A phenylalanine on one strand of the target lies at the heart of this site, where two heavy-chain loops of an antibody Fv meet. The target is an S26 family signal peptidase from a Candidatus Aenigmatarchaeota archaeon. All structures are computed, and every change in binding is a model's estimate, not a measurement.

Target sequence: MLPLSRYRVTGRSMEPNFFDGDYVIAFSYIFNKPKIGDVIVFKKGKMFLIKRIEKAGDIKIVVTGDNSKNKFIVYKKDILGKVISRI

Starting Fv: VH: EVQLVESGGGLIQPGGSLRLSCSASEFIFGFFPMTWVRQAPGKGLEWVSIIIFGDSTDYADSVKGRFSISRDDSRNTLYLQMNSLRAEDTAVYYCARVTGLAGDYWPSTIFEIWGQGTMVTVSS VL: QSALTQPPSASGSPGQSVTISCTGTRSNIGRYNYVSWYQQHPGKAPKLIISEVSKRPSGVPARFSGSKSGNRASLTVSGLQTEDEADYYCSSPTDSGSHVVFGTGTKVTVL

Modelled complex:
């Protein structure tokens, strides 16, 4: 599997940094660790979500949206990649 | 132009195996989830399997344990390995490119570009 | 388990409008705003004509429109033309064991 993937952003939770309809490229964490401030795409059930890392542990990570106060727990195995560009 | 071309269909006896291929061109294949959808003669569309990012796969109940989806991003090719074939598997099999969505609650279920299909006939 | 319910056929004269219903449940159409519609001419592959309930991909004529209310989605083809004669399938994400469920299909005939 290639370490890059493309997503269309949906919803408003990442405003003002990402808007509904933006396209982003995400890069898998191959040799580096997720860190605070990274924007990640992750799998939850059959869905892909985009959020920013607020806290990073060894196994699980706390994320939130840029336009939301709600926090989510994400396991590292479910992370698809770090957003590295908007196209 | 973006194209998907399926191959590997044919006539096979019940219990047999076939491997379908779907060759992609004119887009970066690794950027997209991919799916198989089938259509029995004179019938409607039936979702078969999807491969999404992180090597996550899912299958319709009717094919679980018998079919296996895979991809080779270096060859721009999607595969469907079909084992223990039955008469009810007779159909045209389409591959399709899926829109990858990332957002609050949205599953990746938009099949934006389809191949022309390959016919699988399972008959004695 | 169950396909989304569509009428088996619909018809209209050139220039008229045809509306196709797609009825599901709270676990699919009622839950998700991701209804898609596909057009399929005889012997051809399906083509995406509506996504996300009402969005038209580039190149799809404006006479195709979609909507949703509760558990029911609708595709309307206005200004019906002879090339619109085809089978039409809806789809939705679903909470059940499948990733996506398709409708039963509607054959549109242009009279």
């Amino acid at each position: 599997m290639l370490p890059l993937s493309r997503y269309r952003v949906t919803g408003r939770s990442m405003e003002p940094n990402f808007f509904d309809g933006d396209y982003v490229i995400a890069f898998s964490y191959i040799f580096n660790k997720p860190k605070i401030g990274d924007v990640i795409v992750f799998k939850k059930g059959k869905m892909f979500l985009i959020k920013r890392i607020e806290k990073a542990g060894d196994i699980k990570i706390v994320v939130t949206g840029d336009n939301s106060k709600n926090k989510f727990i994400v396991y590292k195995k479910d992370i698809l990649g770090k957003v590295i560009s908007r196209i | 132009e973006v194209q998907l071309v399926e191959s590997g269909g044919g006539l096979i006896q019940p219990g047999g195996s076939l491997r379908l291929s779907c060759s992609a061109s004119e887009f970066i294949f690794g950027f997209f989830p991919m799916t198989w959808v089938r259509q029995a003669p004179g019938k409607g569309l039936e979702w078969v399997s999807i491969i999404i990012f992180g090597d996550s796969t899912d299958y319709a109940d009717s094919v679980k344990g018998r079919f296996s989806i895979s991809r080779d991003d270096s060859r721009n090719t999607l595969y469907l390995q079909m084992n223990s074939l039955r008469a009810e598997d007779t159909a045209v099999y389409y591959c399709a490119r899926v829109t990858g969505l990332a957002g609050d609650y949205w599953p990746s279920t938009i099949f934006e570009i389809w191949g022309q299909g390959t016919m699988v006939t399972v008959s004695s | 388990q169950s396909a989304l319910t569509q009428p088996p056929s619909a018809s209209g004269s050139p220039g008229q409008s045809v509306t196709i219903s797609c009825t599901g449940t709270r676990s699919n159409i009622g839950r998700y705003n991701y209804v898609s519609w596909y057009q399929q001419h005889p012997g051809k592959a399906p083509k995406l004509i509506i996504s996300e309930v009402s969005k038209r991909p580039s190149g799809v004529p404006a006479r195709f429109s979609g909507s949703k209310s509760g558990n029911r989605a609708s595709l309307t083809v206005s200004g019906l033309q002879t090339e619109d004669e085809a089978d039409y399938y809806c789809s939705s994400p679903t909470d059940s064991g499948s990733h996506v469920v398709f409708g039963t299909g509607t054959k549109v005939t242009v009279l």

Numbering runs sequentially along each chain and follows no antibody scheme. Binder residues are labelled heavy or light. At the start, CDR-H2 and CDR-H3 converge on that phenylalanine, target Phe48, while CDR-H1 lies along target Leu4 to Arg6.

## Heavy Phe31→Leu/Ile52→Leu

The first mutant carries heavy Phe31→Leu/Ile52→Leu. In CDR-H1, the phenylalanine rests against target Leu4, Ser5, Arg6 and Ile25 and shares a backbone hydrogen bond with Arg6. In CDR-H2, the isoleucine touches target Phe48.

The mutant is a better predicted binder and becomes the running best. Heavy Leu31 still covers target Leu4 to Arg6, without the Ile25 contact or the hydrogen bond. Heavy Leu52 stays on target Phe48, and heavy Tyr105 now reaches target Leu49. Both edits preserve nonpolar character and may improve the fit, but neither can be credited alone.

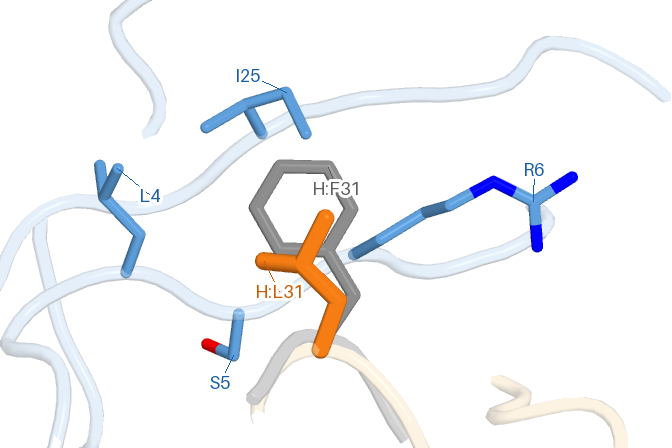
Heavy Phe31→Leu, with the old side chain in gray, the new one in orange, and target Leu4, Ser5, Arg6 and Ile25 in blue. These views use one predicted model apiece and draw its polar contacts as dashes; the text counts only contacts that most of the models share.

## Heavy Gly30→Ser/Phe53→Trp

Heavy Gly30→Ser/Phe53→Trp changes a CDR-H1 glycine that grazes target Leu2 and Leu4, and a CDR-H2 ring seated against target Ser5, Tyr7, Phe48 and Leu80.

Predicted binding is essentially unchanged, and neither edit is kept. The serine remains peripheral, and the tryptophan retains the ring's partners except target Ser5. Heavy Ala102 loses target Val41, and heavy Tyr105 loses target Lys44 and Leu49. This largely nonpolar patch seems to tolerate a bigger aromatic group.

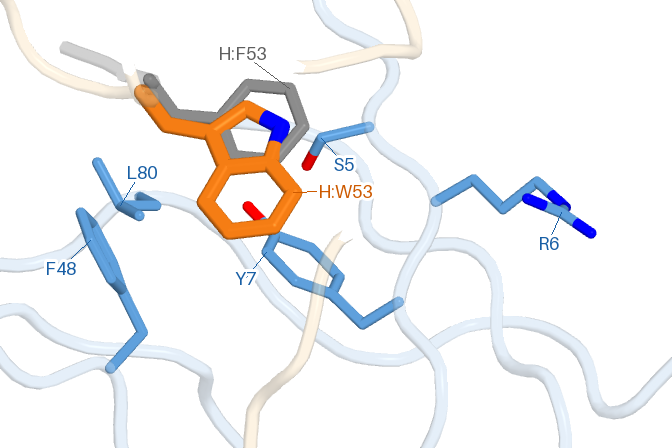
Heavy Phe53→Trp beside target Ser5, Tyr7, Phe48 and Leu80.

## Heavy Leu31→Asp

Heavy Leu31→Asp puts a carboxylate where leucine lies against target Leu4, Ser5 and Arg6.

The calculation strongly disfavors this mutant and cannot place it reliably on the target. Although target Arg6 is nearby, the cost of stripping water from a charge probably outweighs any attraction to it.

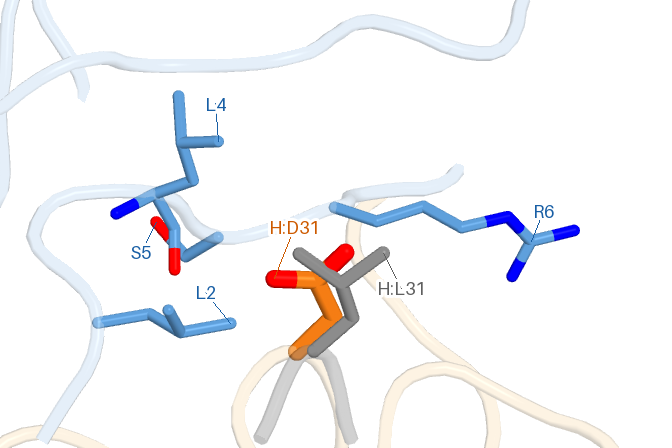
Heavy Leu31→Asp, overlaid on the earlier design's pose, with target Leu2, Leu4, Ser5 and Arg6.

## Heavy Trp106→Gln

Heavy Trp106→Gln replaces a bulky CDR-H3 ring that leans on Thr10, in a loop of the target.

The edit is predicted to strengthen binding and joins the running best. The glutamine only brushes target Met47, so its contacts do not explain the gain. A smaller, polar side chain may be easier to accommodate beside this polar loop.

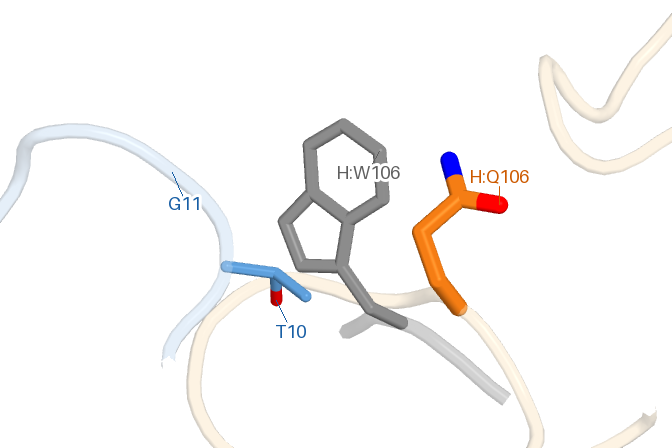
Heavy Trp106→Gln near target Thr10 and Gly11.

## Heavy Leu31→Gln

The next edit is heavy Leu31→Gln. In the updated running best, the leucine touches target Leu4 and Ser5, and its backbone hydrogen-bonds to that of target Arg6.

This mutant is a much poorer predicted binder. Glutamine keeps the backbone bond and lies against target Arg6, but gives up Leu4 and Ser5. The backbone bond is apparently not enough without a nonpolar side chain.

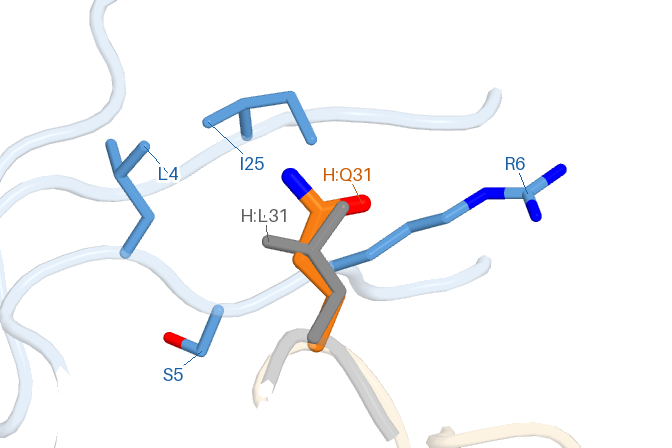
Heavy Leu31→Gln with target Leu4, Ser5, Arg6 and Ile25.

## Heavy Asp104→Val

Heavy Asp104→Val removes a CDR-H3 carboxylate. The aspartate sits against target Gly11, hydrogen-bonds to its backbone, and also makes a backbone hydrogen bond to target Thr10.

Predicted binding weakens sharply, and no dependable arrangement of the complex emerges. Valine's side chain cannot accept hydrogen bonds, which likely makes it a poor partner for this loop. It also cannot pair with target Lys51, as the aspartate does in the starting design.

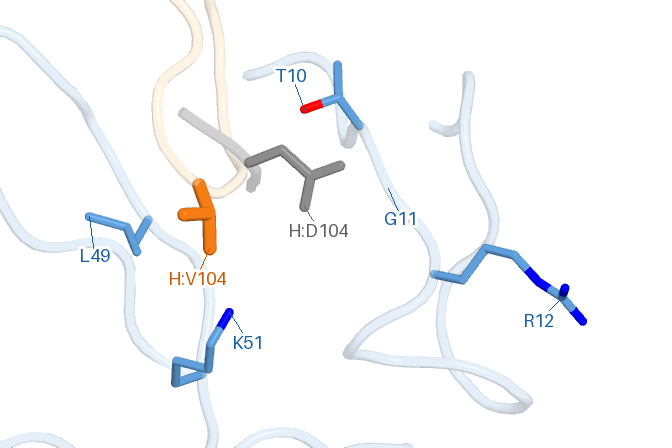
Heavy Asp104→Val with target Thr10, Gly11, Arg12 and Lys51.

## Heavy Leu31→Ser/Tyr105→Asp

Heavy Leu31→Ser/Tyr105→Asp shortens both the leucine on target Leu4 and Ser5 and a CDR-H3 tyrosine resting on target Met47.

The pair is disfavored by the calculation. The serine hydrogen-bonds to the backbone of target Leu4 and keeps the Ser5 contact and Arg6 backbone bond. The new aspartate hardly reaches target Met47, while heavy Asp73 picks up target Met1. Lost nonpolar contact is a plausible cause, though this mutant alone cannot assign it to either edit.

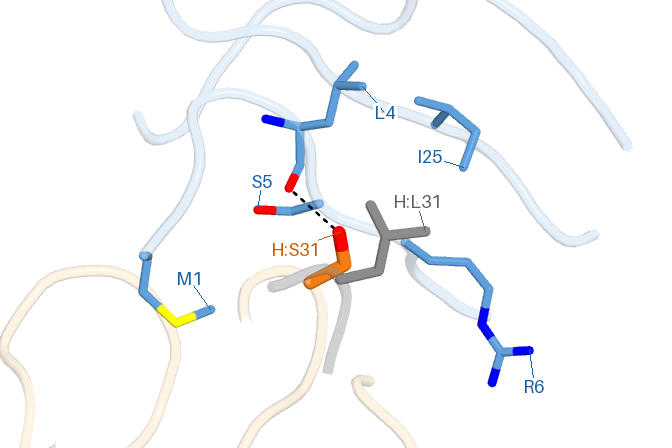
Heavy Leu31→Ser with target Met1, Leu4, Ser5, Arg6 and Ile25.

## Heavy Ser56→Ala/Ala102→Ile

This mutant carries heavy Ser56→Ala/Ala102→Ile. The CDR-H2 serine only skims target Lys43. The CDR-H3 alanine nestles among target Tyr7, Val41, Phe48 and Ile50, with its backbone bonded to those of target Arg8 and Thr10.

The result is a far poorer predicted binder. Heavy Ala56 remains marginal, whereas heavy Ile102 keeps the alanine's partners and adds target Val9, Leu49 and a further hydrogen bond to Thr10. Light Lys55 loses its salt bridge to target Asp20. The isoleucine may overfill its pocket and shift the Fv despite the added contacts, although its effect is not isolated.

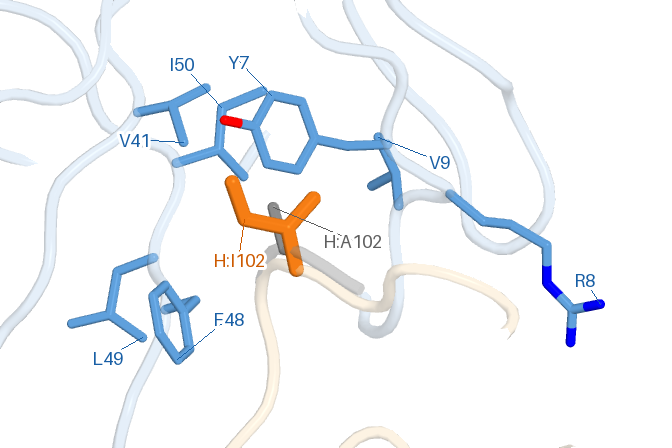
Heavy Ala102→Ile among target Tyr7, Val9, Val41, Phe48, Leu49 and Ile50.

## Heavy Gly100→Phe

Heavy Gly100→Phe adds a ring to a CDR-H3 residue whose only contact is a backbone hydrogen bond with target Arg8.

The edit is predicted to weaken binding. The bond survives, the ring meets target Tyr7 and Phe48, and heavy Asp104 gains a hydrogen bond to the backbone of target Arg12. However, heavy Phe53 loses target Phe48, suggesting that the new ring competes for a surface already in use.

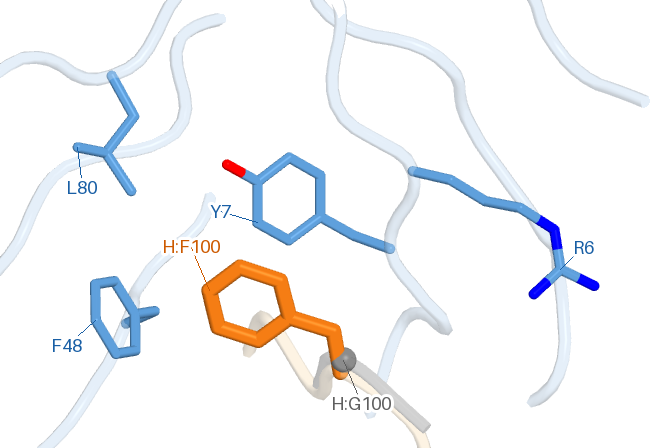
Heavy Gly100→Phe beside target Arg6, Tyr7, Phe48 and Leu80.

## Heavy Gly100→Arg

Heavy Gly100→Arg places a long, positive side chain at the same backbone link to target Arg8.

This mutant is heavily disfavored by the calculation, and its position on the target is uncertain. Both crowding and repulsion from target Arg6 and Arg8 could contribute.

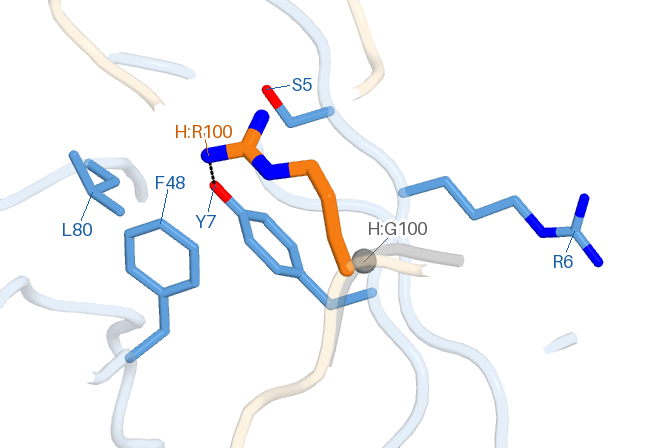
Heavy Gly100→Arg with target Ser5, Arg6, Tyr7, Phe48 and Leu80.

## Heavy Leu101→Ile/Asp104→Gly

Heavy Leu101→Ile/Asp104→Gly alters a CDR-H3 leucine lying across target Arg8 and Thr10, along with the aspartate bonded to target Thr10 and Gly11.

Binding is predicted to weaken greatly, and the modelled complex is too uncertain for contacts to be read. Loss of the carboxylate would fit the result for heavy Asp104→Val, but glycine's flexibility or isoleucine's branching near the backbone could also disturb the loop.

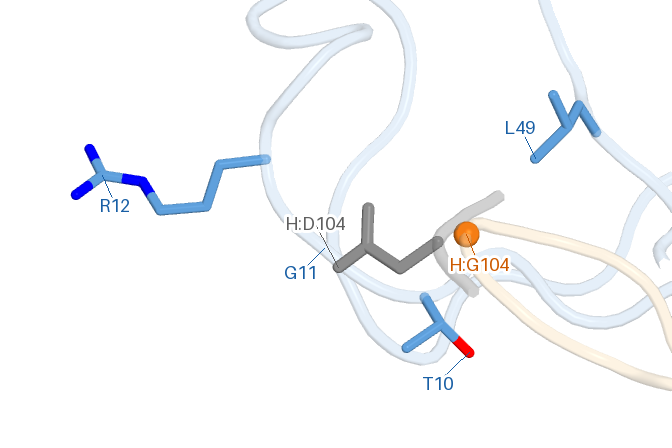
Heavy Asp104→Gly near target Thr10, Gly11, Arg12 and Leu49.

## Heavy Tyr105→Met/light Glu52→Tyr

Heavy Tyr105→Met/light Glu52→Tyr spans both chains. The original tyrosine contacts target Met47, and the CDR-L2 glutamate forms a salt bridge with target Arg8 while lying near the like charge of target Asp20.

The calculation strongly disfavors the pair and yields no trustworthy placement. Removing the salt bridge may be responsible, as may removing the heavy-chain ring; the two cannot be separated here.

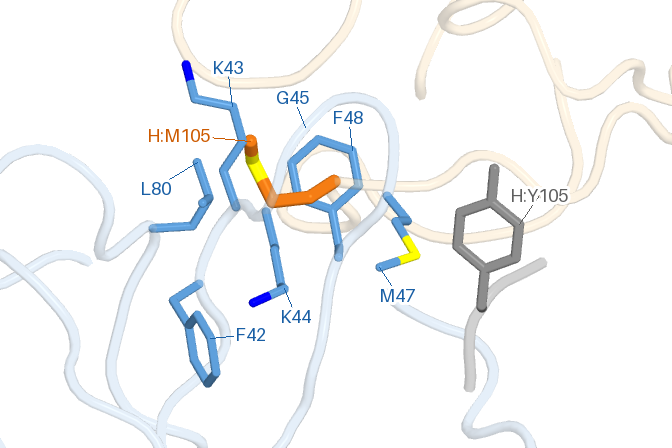
Heavy Tyr105→Met, overlaid on the earlier design's pose, with target Lys43, Lys44, Met47 and Phe48.

## Heavy Leu31→Asn

Heavy Leu31→Asn exchanges the leucine on target Leu4 and Ser5 for an amide of similar size.

The mutant is a much poorer predicted binder, with no well-defined position on the target. Because the two side chains are close in shape, polarity is the likelier cause.

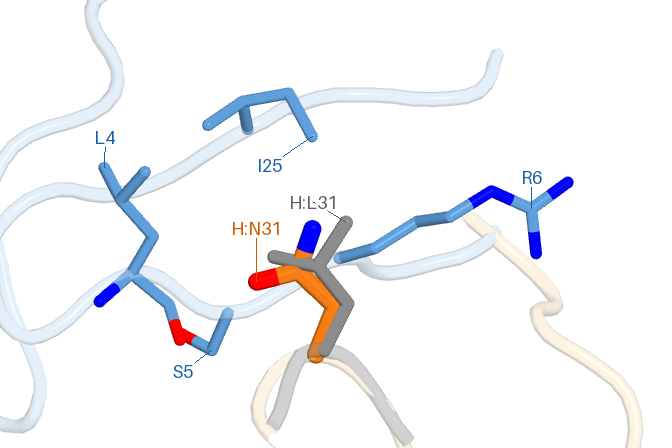
Heavy Leu31→Asn, superimposed on the earlier design's pose, with target Leu4, Ser5, Arg6 and Ile25.

## Heavy Gly100→Thr

Heavy Gly100→Thr introduces a short, branched side chain with a hydroxyl where glycine bonds to the backbone of target Arg8.

Predicted binding falls steeply. Threonine keeps that bond and touches target Tyr7 and Phe48, while light Tyr34 gains target Thr10, so the contacts do not account for the loss. Since the larger phenylalanine costs less, branching or a hydroxyl against the aromatic rings may matter more than size.

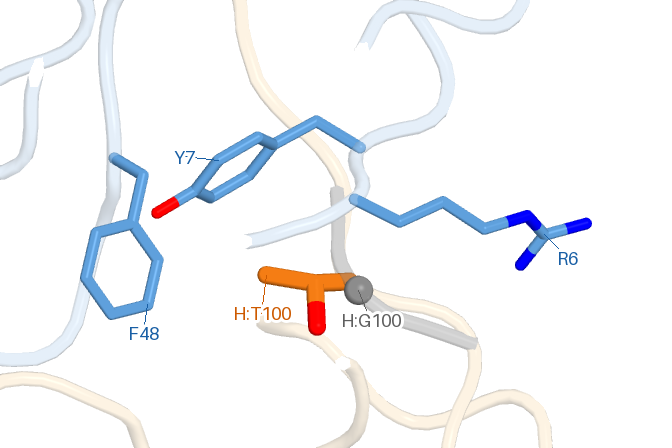
Heavy Gly100→Thr beside target Arg6, Tyr7 and Phe48.

## Heavy Leu31→Ser

Heavy Leu31→Ser, now on its own, replaces the leucine that covers target Leu4 and Ser5.

The edit is predicted to weaken binding severely. Serine again touches target Ser5 and bonds to the backbones of Leu4 and Arg6. Target Arg6 also gains a salt bridge with heavy Glu112 but comes near the like charge of heavy Arg97. Polar contacts seem unable to replace leucine's nonpolar surface. The loss is milder when heavy Tyr105→Asp is also present, which points to the serine as that pair's main liability.

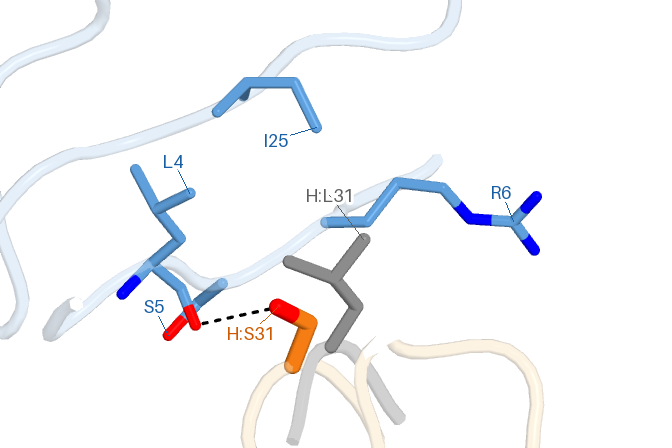
Heavy Leu31→Ser with target Leu4, Ser5, Arg6 and Ile25.

## Heavy Gly100→Ala

Heavy Gly100→Ala adds a methyl group to the glycine paired with the backbone of target Arg8.

The calculation favors this mutant, and it becomes the running best. Alanine keeps the bond and meets target Tyr7 and Phe48 without displacing heavy Phe53. Heavy Leu52 gains target Lys46, and hydrogen bonds link the backbone of heavy Gly54 to target Lys43 and heavy Gln106 to target Thr10. Heavy Leu101 loses target Arg8. Phenylalanine and threonine reach the same rings, so the advantage probably lies in filling a small gap without bulk, branching or polarity.

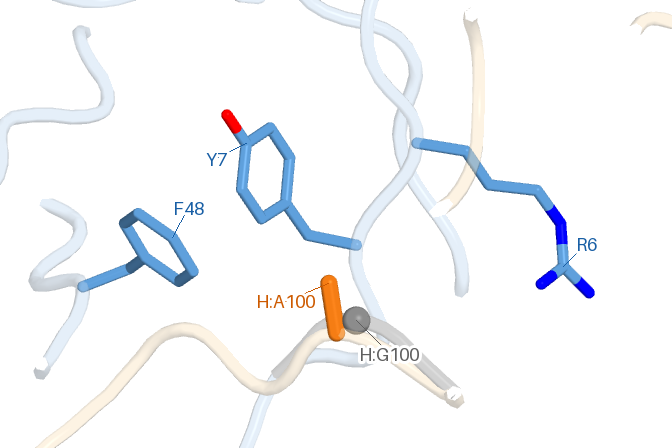
Heavy Gly100→Ala beside target Arg6, Tyr7 and Phe48.

## The best design and the target's preferences

The best design carries heavy Phe31→Leu/Ile52→Leu/Gly100→Ala/Trp106→Gln. It is a far better predicted binder than the start, and its interface is modelled with confidence.

Final Fv: VH: EVQLVESGGGLIQPGGSLRLSCSASEFIFGLFPMTWVRQAPGKGLEWVSIILFGDSTDYADSVKGRFSISRDDSRNTLYLQMNSLRAEDTAVYYCARVTALAGDYQPSTIFEIWGQGTMVTVSS VL: QSALTQPPSASGSPGQSVTISCTGTRSNIGRYNYVSWYQQHPGKAPKLIISEVSKRPSGVPARFSGSKSGNRASLTVSGLQTEDEADYYCSSPTDSGSHVVFGTGTKVTVL

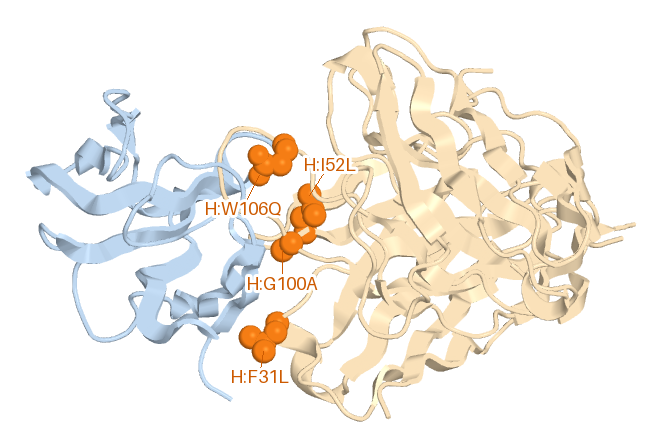
The whole final complex, with the target in pale blue, the binder in pale orange and the side chains that differ from the start as orange spheres.

The predictions favor a CDR-H3 that lies close enough to pair backbones with the target, through heavy residues 100, 102 and 103 and target Arg8, Thr10 and Phe48. Alanine suits heavy 100, where phenylalanine, threonine and arginine all do worse than glycine. It also appears to suit heavy 102, although isoleucine there is tested only in a pair.

Around this core, the favored design places nonpolar side chains at heavy 31, on target Leu4 to Arg6 and Ile25, and at heavy 52 and 53, on target Phe48. Heavy 53 seems to accept either phenylalanine or tryptophan. Beside the target's Thr10 loop, the predictions prefer polar residues: aspartate at heavy 104, and glutamine over tryptophan at heavy 106. Salt bridges join heavy Asp104 to target Lys51, heavy Asp58 to target Lys46, light Glu52 to target Arg8 and light Lys55 to target Asp20, though only the first of these positions is edited alone.

The predictions argue most clearly against a polar or charged residue at heavy 31, a bulky or branched one at heavy 100, and loss of the carboxylate at heavy 104. Extra contacts alone are a poor guide here, since several mutants gain them and are still poorer predicted binders.